Target, a DUF6894 domain-containing protein from an unclassified Mesorhizobium: MPRFFFDFADAGATYPDTEGTELPNVEAAKAEAATALAEIVRDRSRDGIYRELVVTVRSEIGEILLQVVARFEIATVPANTAPAPGRT

Starting antibody Fv, with heavy and light chains each numbered sequentially: VH: QVQLVQSGAEVKKPGSSVKVSCKASGYTFTHYRIHWVRQAPGQGLEWMGEIRPRDGKPDYNQRFKGRVTITADESTSTAYMELSSLRSEDTAVYYCARTMYYPPTSLDIWGQGTLVTVSS VL: DIVMTQTPLSLSVTPGQPASISCRSSQSLLNKYGKILLHWYLQKPGQSPQLLIYEASRRDSGVPDRFSGSGSGTDFTLKISRVEAEDVGVYYCMQSLQSPPTFGQGTKLEIK

The predicted pose of the binder on its target:
Amino acid sequence: MPRFFFDFADAGATYPDTEGTELPNVEAAKAEAATALAEIVRDRSRDGIYRELVVTVRSEIGEILLQVVARFEIATVPANTAPAPGRT
Amino acid sequence: QVQLVQSGAEVKKPGSSVKVSCKASGYTFTHYRIHWVRQAPGQGLEWMGEIRPRDGKPDYNQRFKGRVTITADESTSTAYMELSSLRSEDTAVYYCARTMYYPPTSLDIWGQGTLVTVSS
Amino acid sequence: DIVMTQTPLSLSVTPGQPASISCRSSQSLLNKYGKILLHWYLQKPGQSPQLLIYEASRRDSGVPDRFSGSGSGTDFTLKISRVEAEDVGVYYCMQSLQSPPTFGQGTKLEIK
């Protein structure tokens, strides 16, 4: 089984994966990363603070294969707030 | 809800063994390592070992000299710790706790603890 | 094994006042990726330990911001800016740089 590496990032703090996980293919690695990120959002975002979390999936030879990005925010619904640039 | 639920208290005689279970729920069991930490009455915390459930690969504190065996069953989301050749100084509360593998973090969720009493 | 030494071992604090707990390691807890592998736990009476601070200064989710951690190298501090009644219990530092992970002896915090 090929080995995949899952590097994590949270607001500039980076956590390289040095051990890796044997998984049958890239689709399994994608599902692994997506599920892990969803669980992190559920567990850590109850305080309403905006988060952008990234998992970078790498191959054994160090090739970046894909990234999974989770963005979470609890927004208040104010009157008369102009849209911020770059929000779509 | 994310939780680790441990098996109930046990009373054992010296020389016997005990097997404590730790059932995980509310999260993907194979995404976390399970650690075992014990606390003798009125004392601090002592790490016993860990397992990565996906590959069944344990790491042990050498202080136990092969008396501890840690296993995991993916199909039931349950980890086990067996301590053999029990002595009176093994009387303690035994905790399981998890660390996330991605990212590697500290022990964020703990089981309720299992009191093991070793007495003649 | 890395030895973790906490001071004080016991602390009695008037509600609303600050508290500070020190932890010293027998060697640096900085890994090759620039992470400080020092963590703080609180064990409230009759409960399991709970994570407060990881990597010296990062609060776990849901931990009140009156808790803060600092330090580097071998000297670390947990601070509580305003102690509340629910903060009573035993505080432990732990290193995860080397196997086996090791804990300090604990600091018992009581309300006066």

All structures and outcomes here were computed rather than measured, and real binding may differ.

## Heavy H31Y/M100Y

In the starting design, heavy H31 in CDR-H1 hydrogen-bonded to target E32 and E39 and lay against the helical residues E32, T35 and A36. Heavy M100 in CDR-H3 rested on target I40. When both became tyrosine, the complex was predicted to form far less readily, and the starting design remained the running best.

The mutant could not be placed on the target with confidence, so it had no reliable contacts to read. The larger rings may not have fitted against the helical surface, but the loss could not be assigned to either mutation alone.

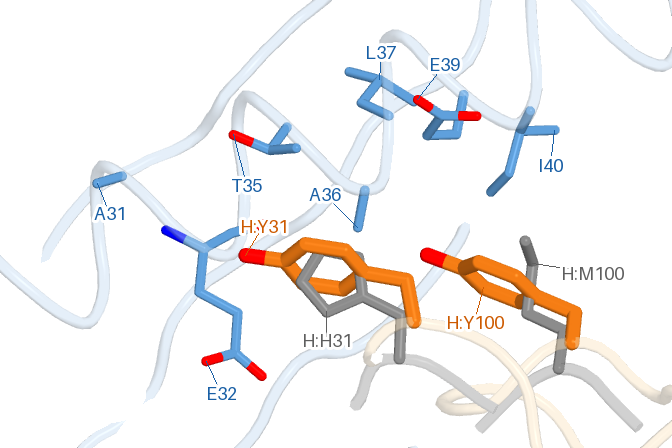
Heavy H31Y/M100Y, with old side chains in gray, new ones in orange, and target residues including E32, T35, A36, E39 and I40 in blue. Throughout, dashed lines are the polar contacts of just the one model drawn; only those that persist from model to model count as bonds in the text.

## Heavy T105H

Heavy T105 in CDR-H3 only grazed target R44. The prediction for T105H: no real change in binding, so it was not kept.

The histidine found no lasting partner. Elsewhere, heavy Y32 gained a hydrogen bond to target D43, while heavy Y101 lost its contacts with target D17 and E19. Position 105 probably offered little to the interface with either side chain, and the other shifts may have balanced out.

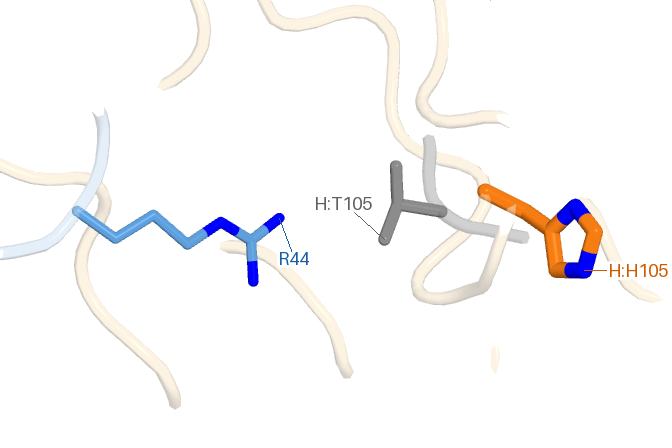
Heavy T105H beside target R44.

## Light Y33F

Light Y33 in CDR-L1 lay against target P16 and T18. In a word, the predicted effect of Y33F was neutral, and the running best kept its tyrosine.

Phenylalanine touched the same target residues. Since it is tyrosine without the hydroxyl, that group appeared to contribute little here.

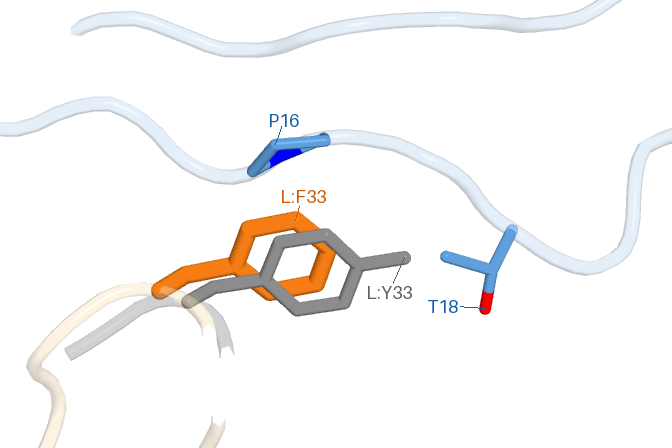
Light Y33F with target P16 and T18.

## Light K35H

Light K35 in CDR-L1 hydrogen-bonded to the backbone of target T14 and leaned on Y15, both in a strand. Introducing K35H raised predicted binding, and this mutant became the running best.

Histidine preserved both interactions. Farther off, the backbone of light S61 gained a hydrogen bond to target R46, and heavy D108 came close to the similarly charged target D43. A compact ring may have supplied the bond to T14 with less flexibility to give up than lysine, though the unchanged local contacts did not establish a reason.

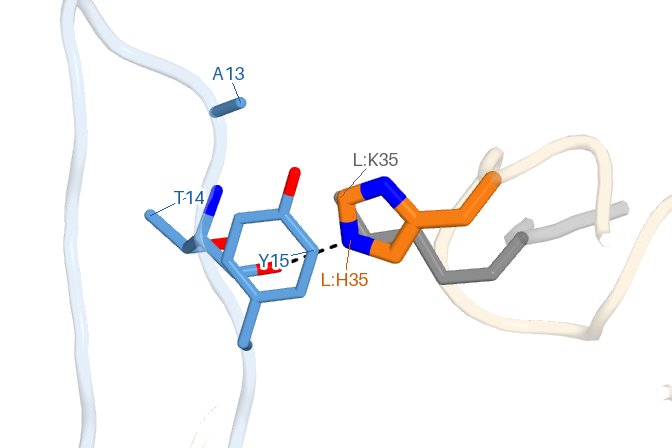
Light K35H next to target A13, T14 and Y15.

## Light E55F

Light E55 in CDR-L2 sat against target Y15 and hydrogen-bonded to it. Grafting E55F onto the running best left its modelled grip about the same, and the mutation was dropped.

Phenylalanine stayed against Y15 but could not make the hydrogen bond. Heavy Y32 gained one to target E39, and heavy D108 was no longer near target D43. These shifts, or contact between the aromatic rings, may have made up for the missing bond.

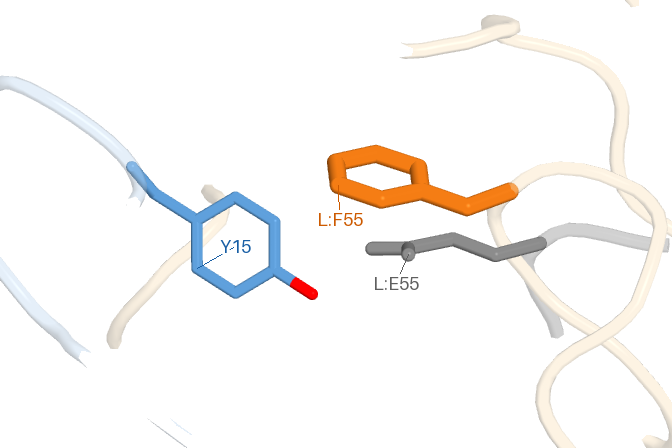
Light E55F beside target Y15.

## Heavy R98Q/light D60F

Heavy R98 in CDR-H3 formed a salt bridge with target D43 while sitting near the positive charge of target R42. Light D60 in CDR-L2 had no consistent contact. The R98Q/D60F mutant showed poorer predicted binding and was set aside.

Glutamine made no stable contact, and the new phenylalanine lay against target R44. The binder also shifted on the target, losing the hydrogen bonds from heavy G26 to target R42 and from heavy T28 to target E39. The salt bridge may have helped hold the heavy chain along this helix, although the phenylalanine could also have driven the shift.

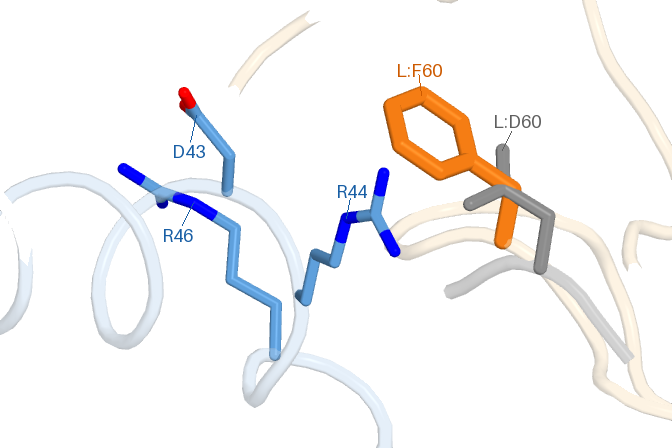
Light D60F with target D43, R44 and R46.

## Heavy D108A/light Y33N

In the running best, heavy D108 in CDR-H3 sat near another acidic residue, target D43, and light Y33 touched target P16. Once the binder carried D108A/Y33N, its complex was expected to form more readily. Both mutations joined light K35H in the running best.

Alanine made no regular contact with the target, and asparagine still reached P16. Heavy Y32 gained a hydrogen bond to target E39. CDR-H3 also changed partners: heavy Y101 settled onto target A36 and I40, while heavy M100, Y102 and P103 left target I40, F6 and F8, respectively. Relief of charge repulsion was a plausible cause of the gain, but neither mutation was tested alone.

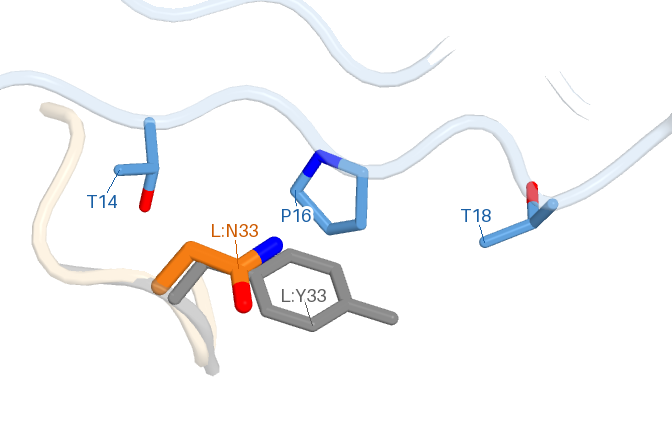
Light Y33N with target T14, P16 and T18.

## Heavy P104L

Heavy P104 in CDR-H3 had no persistent contact with the target. The computed result for P104L: much the same binding, leaving the running best as it was.

Leucine reached target Y15, heavy Y101 added contacts with target F8 and R44, and heavy Y102 hydrogen-bonded to target D17. However, heavy H31 and Y32 lost their hydrogen bonds to target E39, and heavy R98 lost its salt bridge to target D43. The gains around CDR-H3 seemed to be offset by these polar losses along the helix.

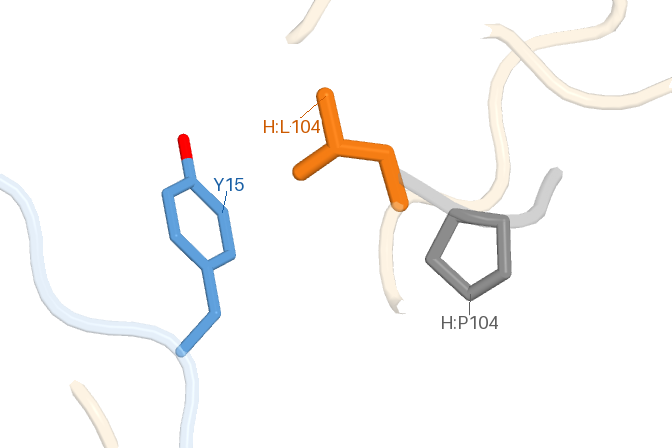
Heavy P104L near target Y15.

## Heavy R33H/R52K

Heavy R33 in CDR-H1 formed a salt bridge with target E19. Heavy R52 in CDR-H2 lay along the same target loop, touching E19 and hydrogen-bonding to T21 and the G20 backbone, close to the positive target R3. Summed up in a word, the prediction for R33H/R52K was worse, and both arginines stayed.

Histidine lost touch with the target. Lysine formed its own salt bridge with E19 but made no bonds to G20 or T21, and light S61 lost a hydrogen bond to the target D43 backbone. Positive charge alone may not have replaced arginine's broad hydrogen-bonding group, though the two mutations' effects were not separated.

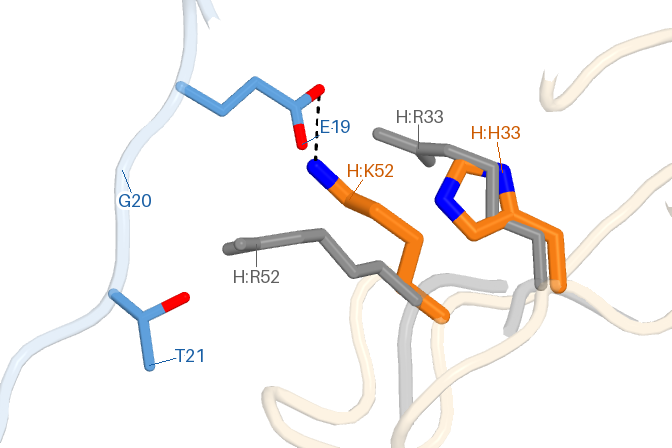
Heavy R33H/R52K with target E19, G20 and T21.

## Heavy S106I

Heavy S106 in CDR-H3 made no sustained contact with the target. Introducing S106I increased computed binding, and it was carried forward in the running best.

Isoleucine did not settle on the target either. Instead, heavy Y101 gained contact with target F8, and heavy Y102 exchanged a hydrogen bond to the target F6 backbone for one to target D10, against which it also rested. Light S61 lost its bond to the target D43 backbone. The benefit was probably indirect, with the branched, hydrophobic side chain favoring a loop shape that presented the tyrosines better.

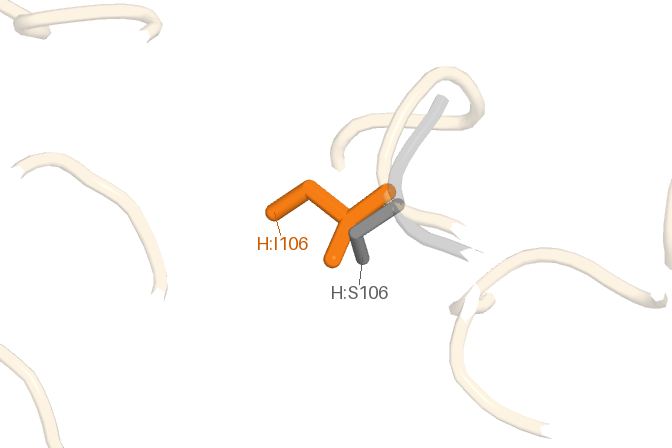
Heavy S106I, with no target residue close enough to be drawn.

## Light H35W

Light H35 hydrogen-bonded to the target T14 backbone and rested on Y15. Grafting H35W onto the running best greatly loosened its predicted grip, so histidine was retained.

Tryptophan kept the hydrogen bond and spread across target F8, A13, T14, Y15 and R44. Meanwhile, heavy Y101 lost target F8 and heavy Y102 lost target D10, the contacts that had arrived with heavy S106I. The bulky indole probably competed with CDR-H3 for this surface, widening its own footprint at the loop's expense.

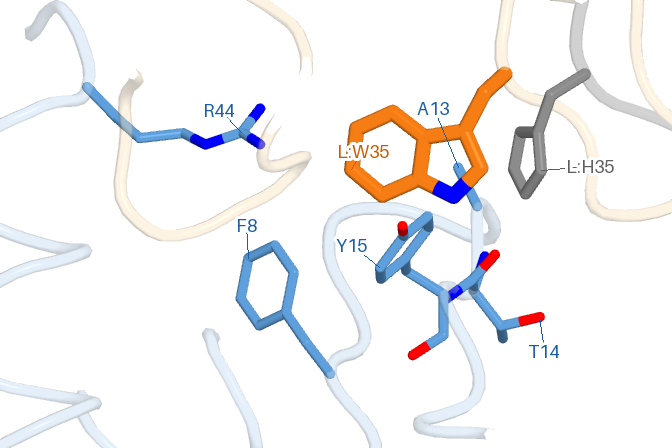
Light H35W among target F8, A13, T14, Y15 and R44.

## Heavy Y101M

Heavy Y101 in CDR-H3 covered a hydrophobic patch formed by target F8, A36 and I40. The Y101M mutant showed essentially unchanged binding in the prediction and was not adopted.

Methionine held A36 and I40 but not F8. Heavy Y102 lost its hydrogen bonds to target D10 and R44 and regained the one to the F6 backbone. A nonpolar side chain against the helix therefore seemed sufficient. The result also suggested that the F8 and D10 contacts could not fully explain the outcomes of heavy S106I and light H35W.

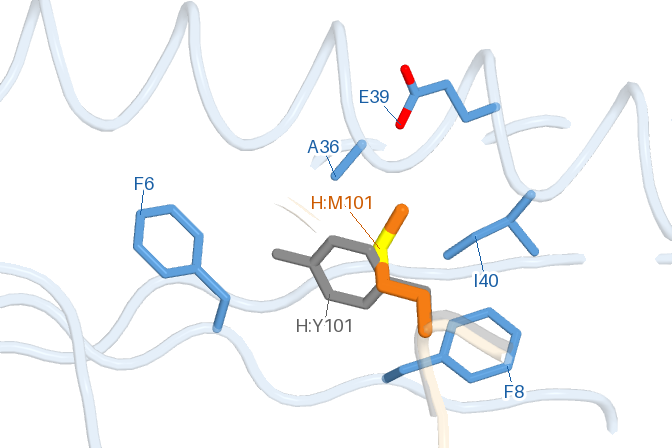
Heavy Y101M with target F6, F8, A36, E39 and I40.

## Light S61K

Light S61 in CDR-L2 lay against target R44. With S61K in the binder, the complex was predicted to form less readily, and the running best kept serine.

Lysine hydrogen-bonded to the target R42 backbone but also pressed against the positively charged target R46. Heavy R98 and light R58 came near target R42 and R44, respectively, and the CDR-H3 tyrosines lost contacts with target F8 and D10. Repulsion in this arginine-rich stretch likely outweighed the new bond.

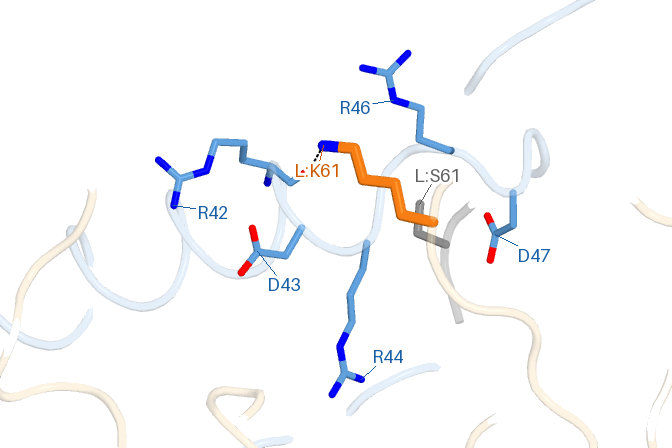
Light S61K with target R42, D43, R44, R46 and D47.

## Heavy R52Y

Heavy R52 lay against target E19 in a salt bridge and hydrogen-bonded to target T21 and the G20 backbone, despite the nearby target R3. The modelled outcome of R52Y: a far worse binder, which was discarded.

Tyrosine merely brushed E19, and light R58 lost its salt bridge to target D10. The neutral ring removed the like-charge pairing with R3, but also the polar bonds that position 52 had made. Together with heavy R33H/R52K, this suggested that the target loop favored both the charge and the hydrogen-bond donors of arginine.

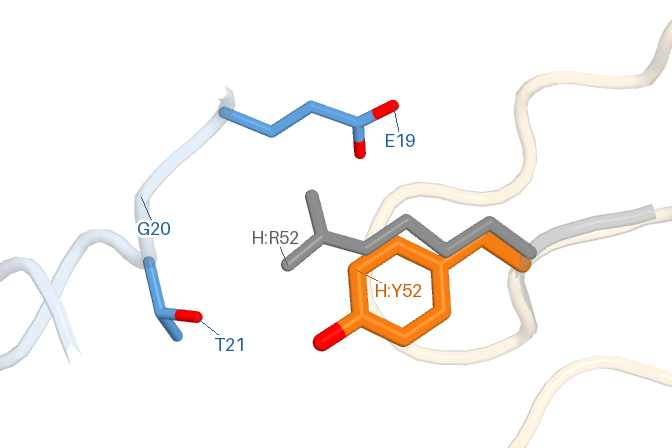
Heavy R52Y beside target E19, G20 and T21.

## Heavy G26N

Heavy G26 in CDR-H1 hydrogen-bonded through its backbone to target R42. Neutral was the word for the predicted effect of G26N, and glycine stayed.

Asparagine made the same bond. Because that interaction used the main chain, the added side chain probably mattered little.

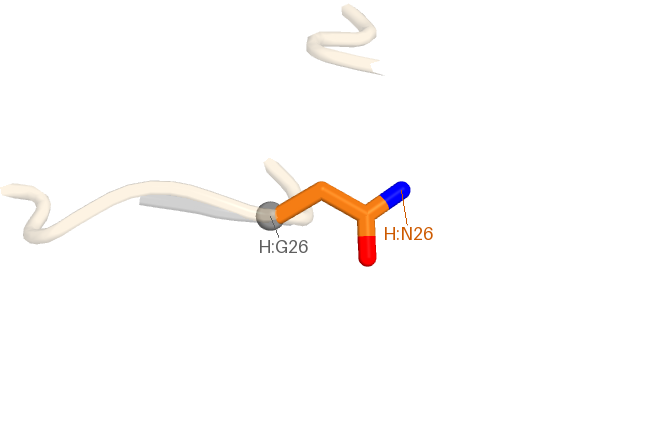
Heavy G26N, with no target residue near enough to appear.

## The overall best design

The best design carried heavy S106I/D108A and light Y33N/K35H. It was predicted to bind far better than the starting design, with moderate confidence in its modelled interface.

Final sequence: VH: QVQLVQSGAEVKKPGSSVKVSCKASGYTFTHYRIHWVRQAPGQGLEWMGEIRPRDGKPDYNQRFKGRVTITADESTSTAYMELSSLRSEDTAVYYCARTMYYPPTILAIWGQGTLVTVSS VL: DIVMTQTPLSLSVTPGQPASISCRSSQSLLNKNGHILLHWYLQKPGQSPQLLIYEASRRDSGVPDRFSGSGSGTDFTLKISRVEAEDVGVYYCMQSLQSPPTFGQGTKLEIK

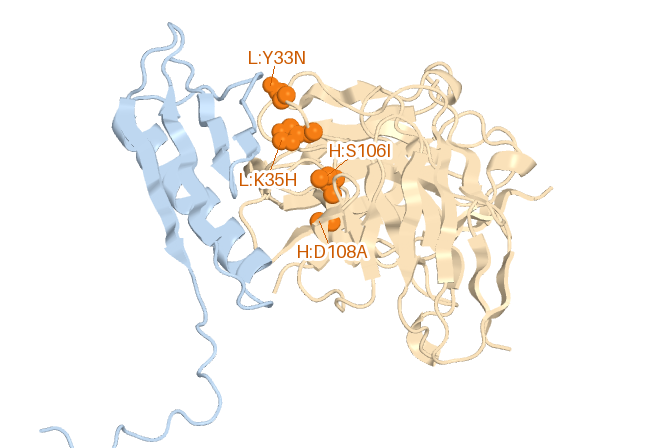
The whole final complex, with the target in pale blue, the binder in pale orange, and side chains that differ from the start as orange spheres.

## What the predictions favored

The predictions favored arginines facing the target's acidic residues. The clearest case was heavy R52 on the target loop from E19 to T21. Heavy R33 at target E19 and heavy R98 at target D43 were changed only in double mutants, and the salt bridges from heavy R54 to target E32 and light R58 to target D10 were not tested by mutation. Heavy T28, H31 and Y32 supplied hydrogen bonds to target E39.

The target's hydrophobic surface at F8, Y15, A36 and I40 was covered by heavy Y101, Y102 and P103, with methionine serving about as well at 101. Isoleucine was preferred to serine at heavy 106, apparently for indirect reasons. Beside target T14 and Y15, the predictions favored a compact hydrogen-bonding histidine at light 35. Uncharged heavy A108 and the smaller light N33 were favored as a pair, while heavy 26, 104 and 105 and light 55 tolerated the replacements tried without gain.

The changes to avoid, as predicted, were losing arginine at heavy 52, a bulky tryptophan at light 35, and a positive side chain at light 61 beside target R46. The combinations heavy H31Y/M100Y and heavy R98Q/light D60F were also disfavored, possibly because they disturbed the binder's hold on the target helix.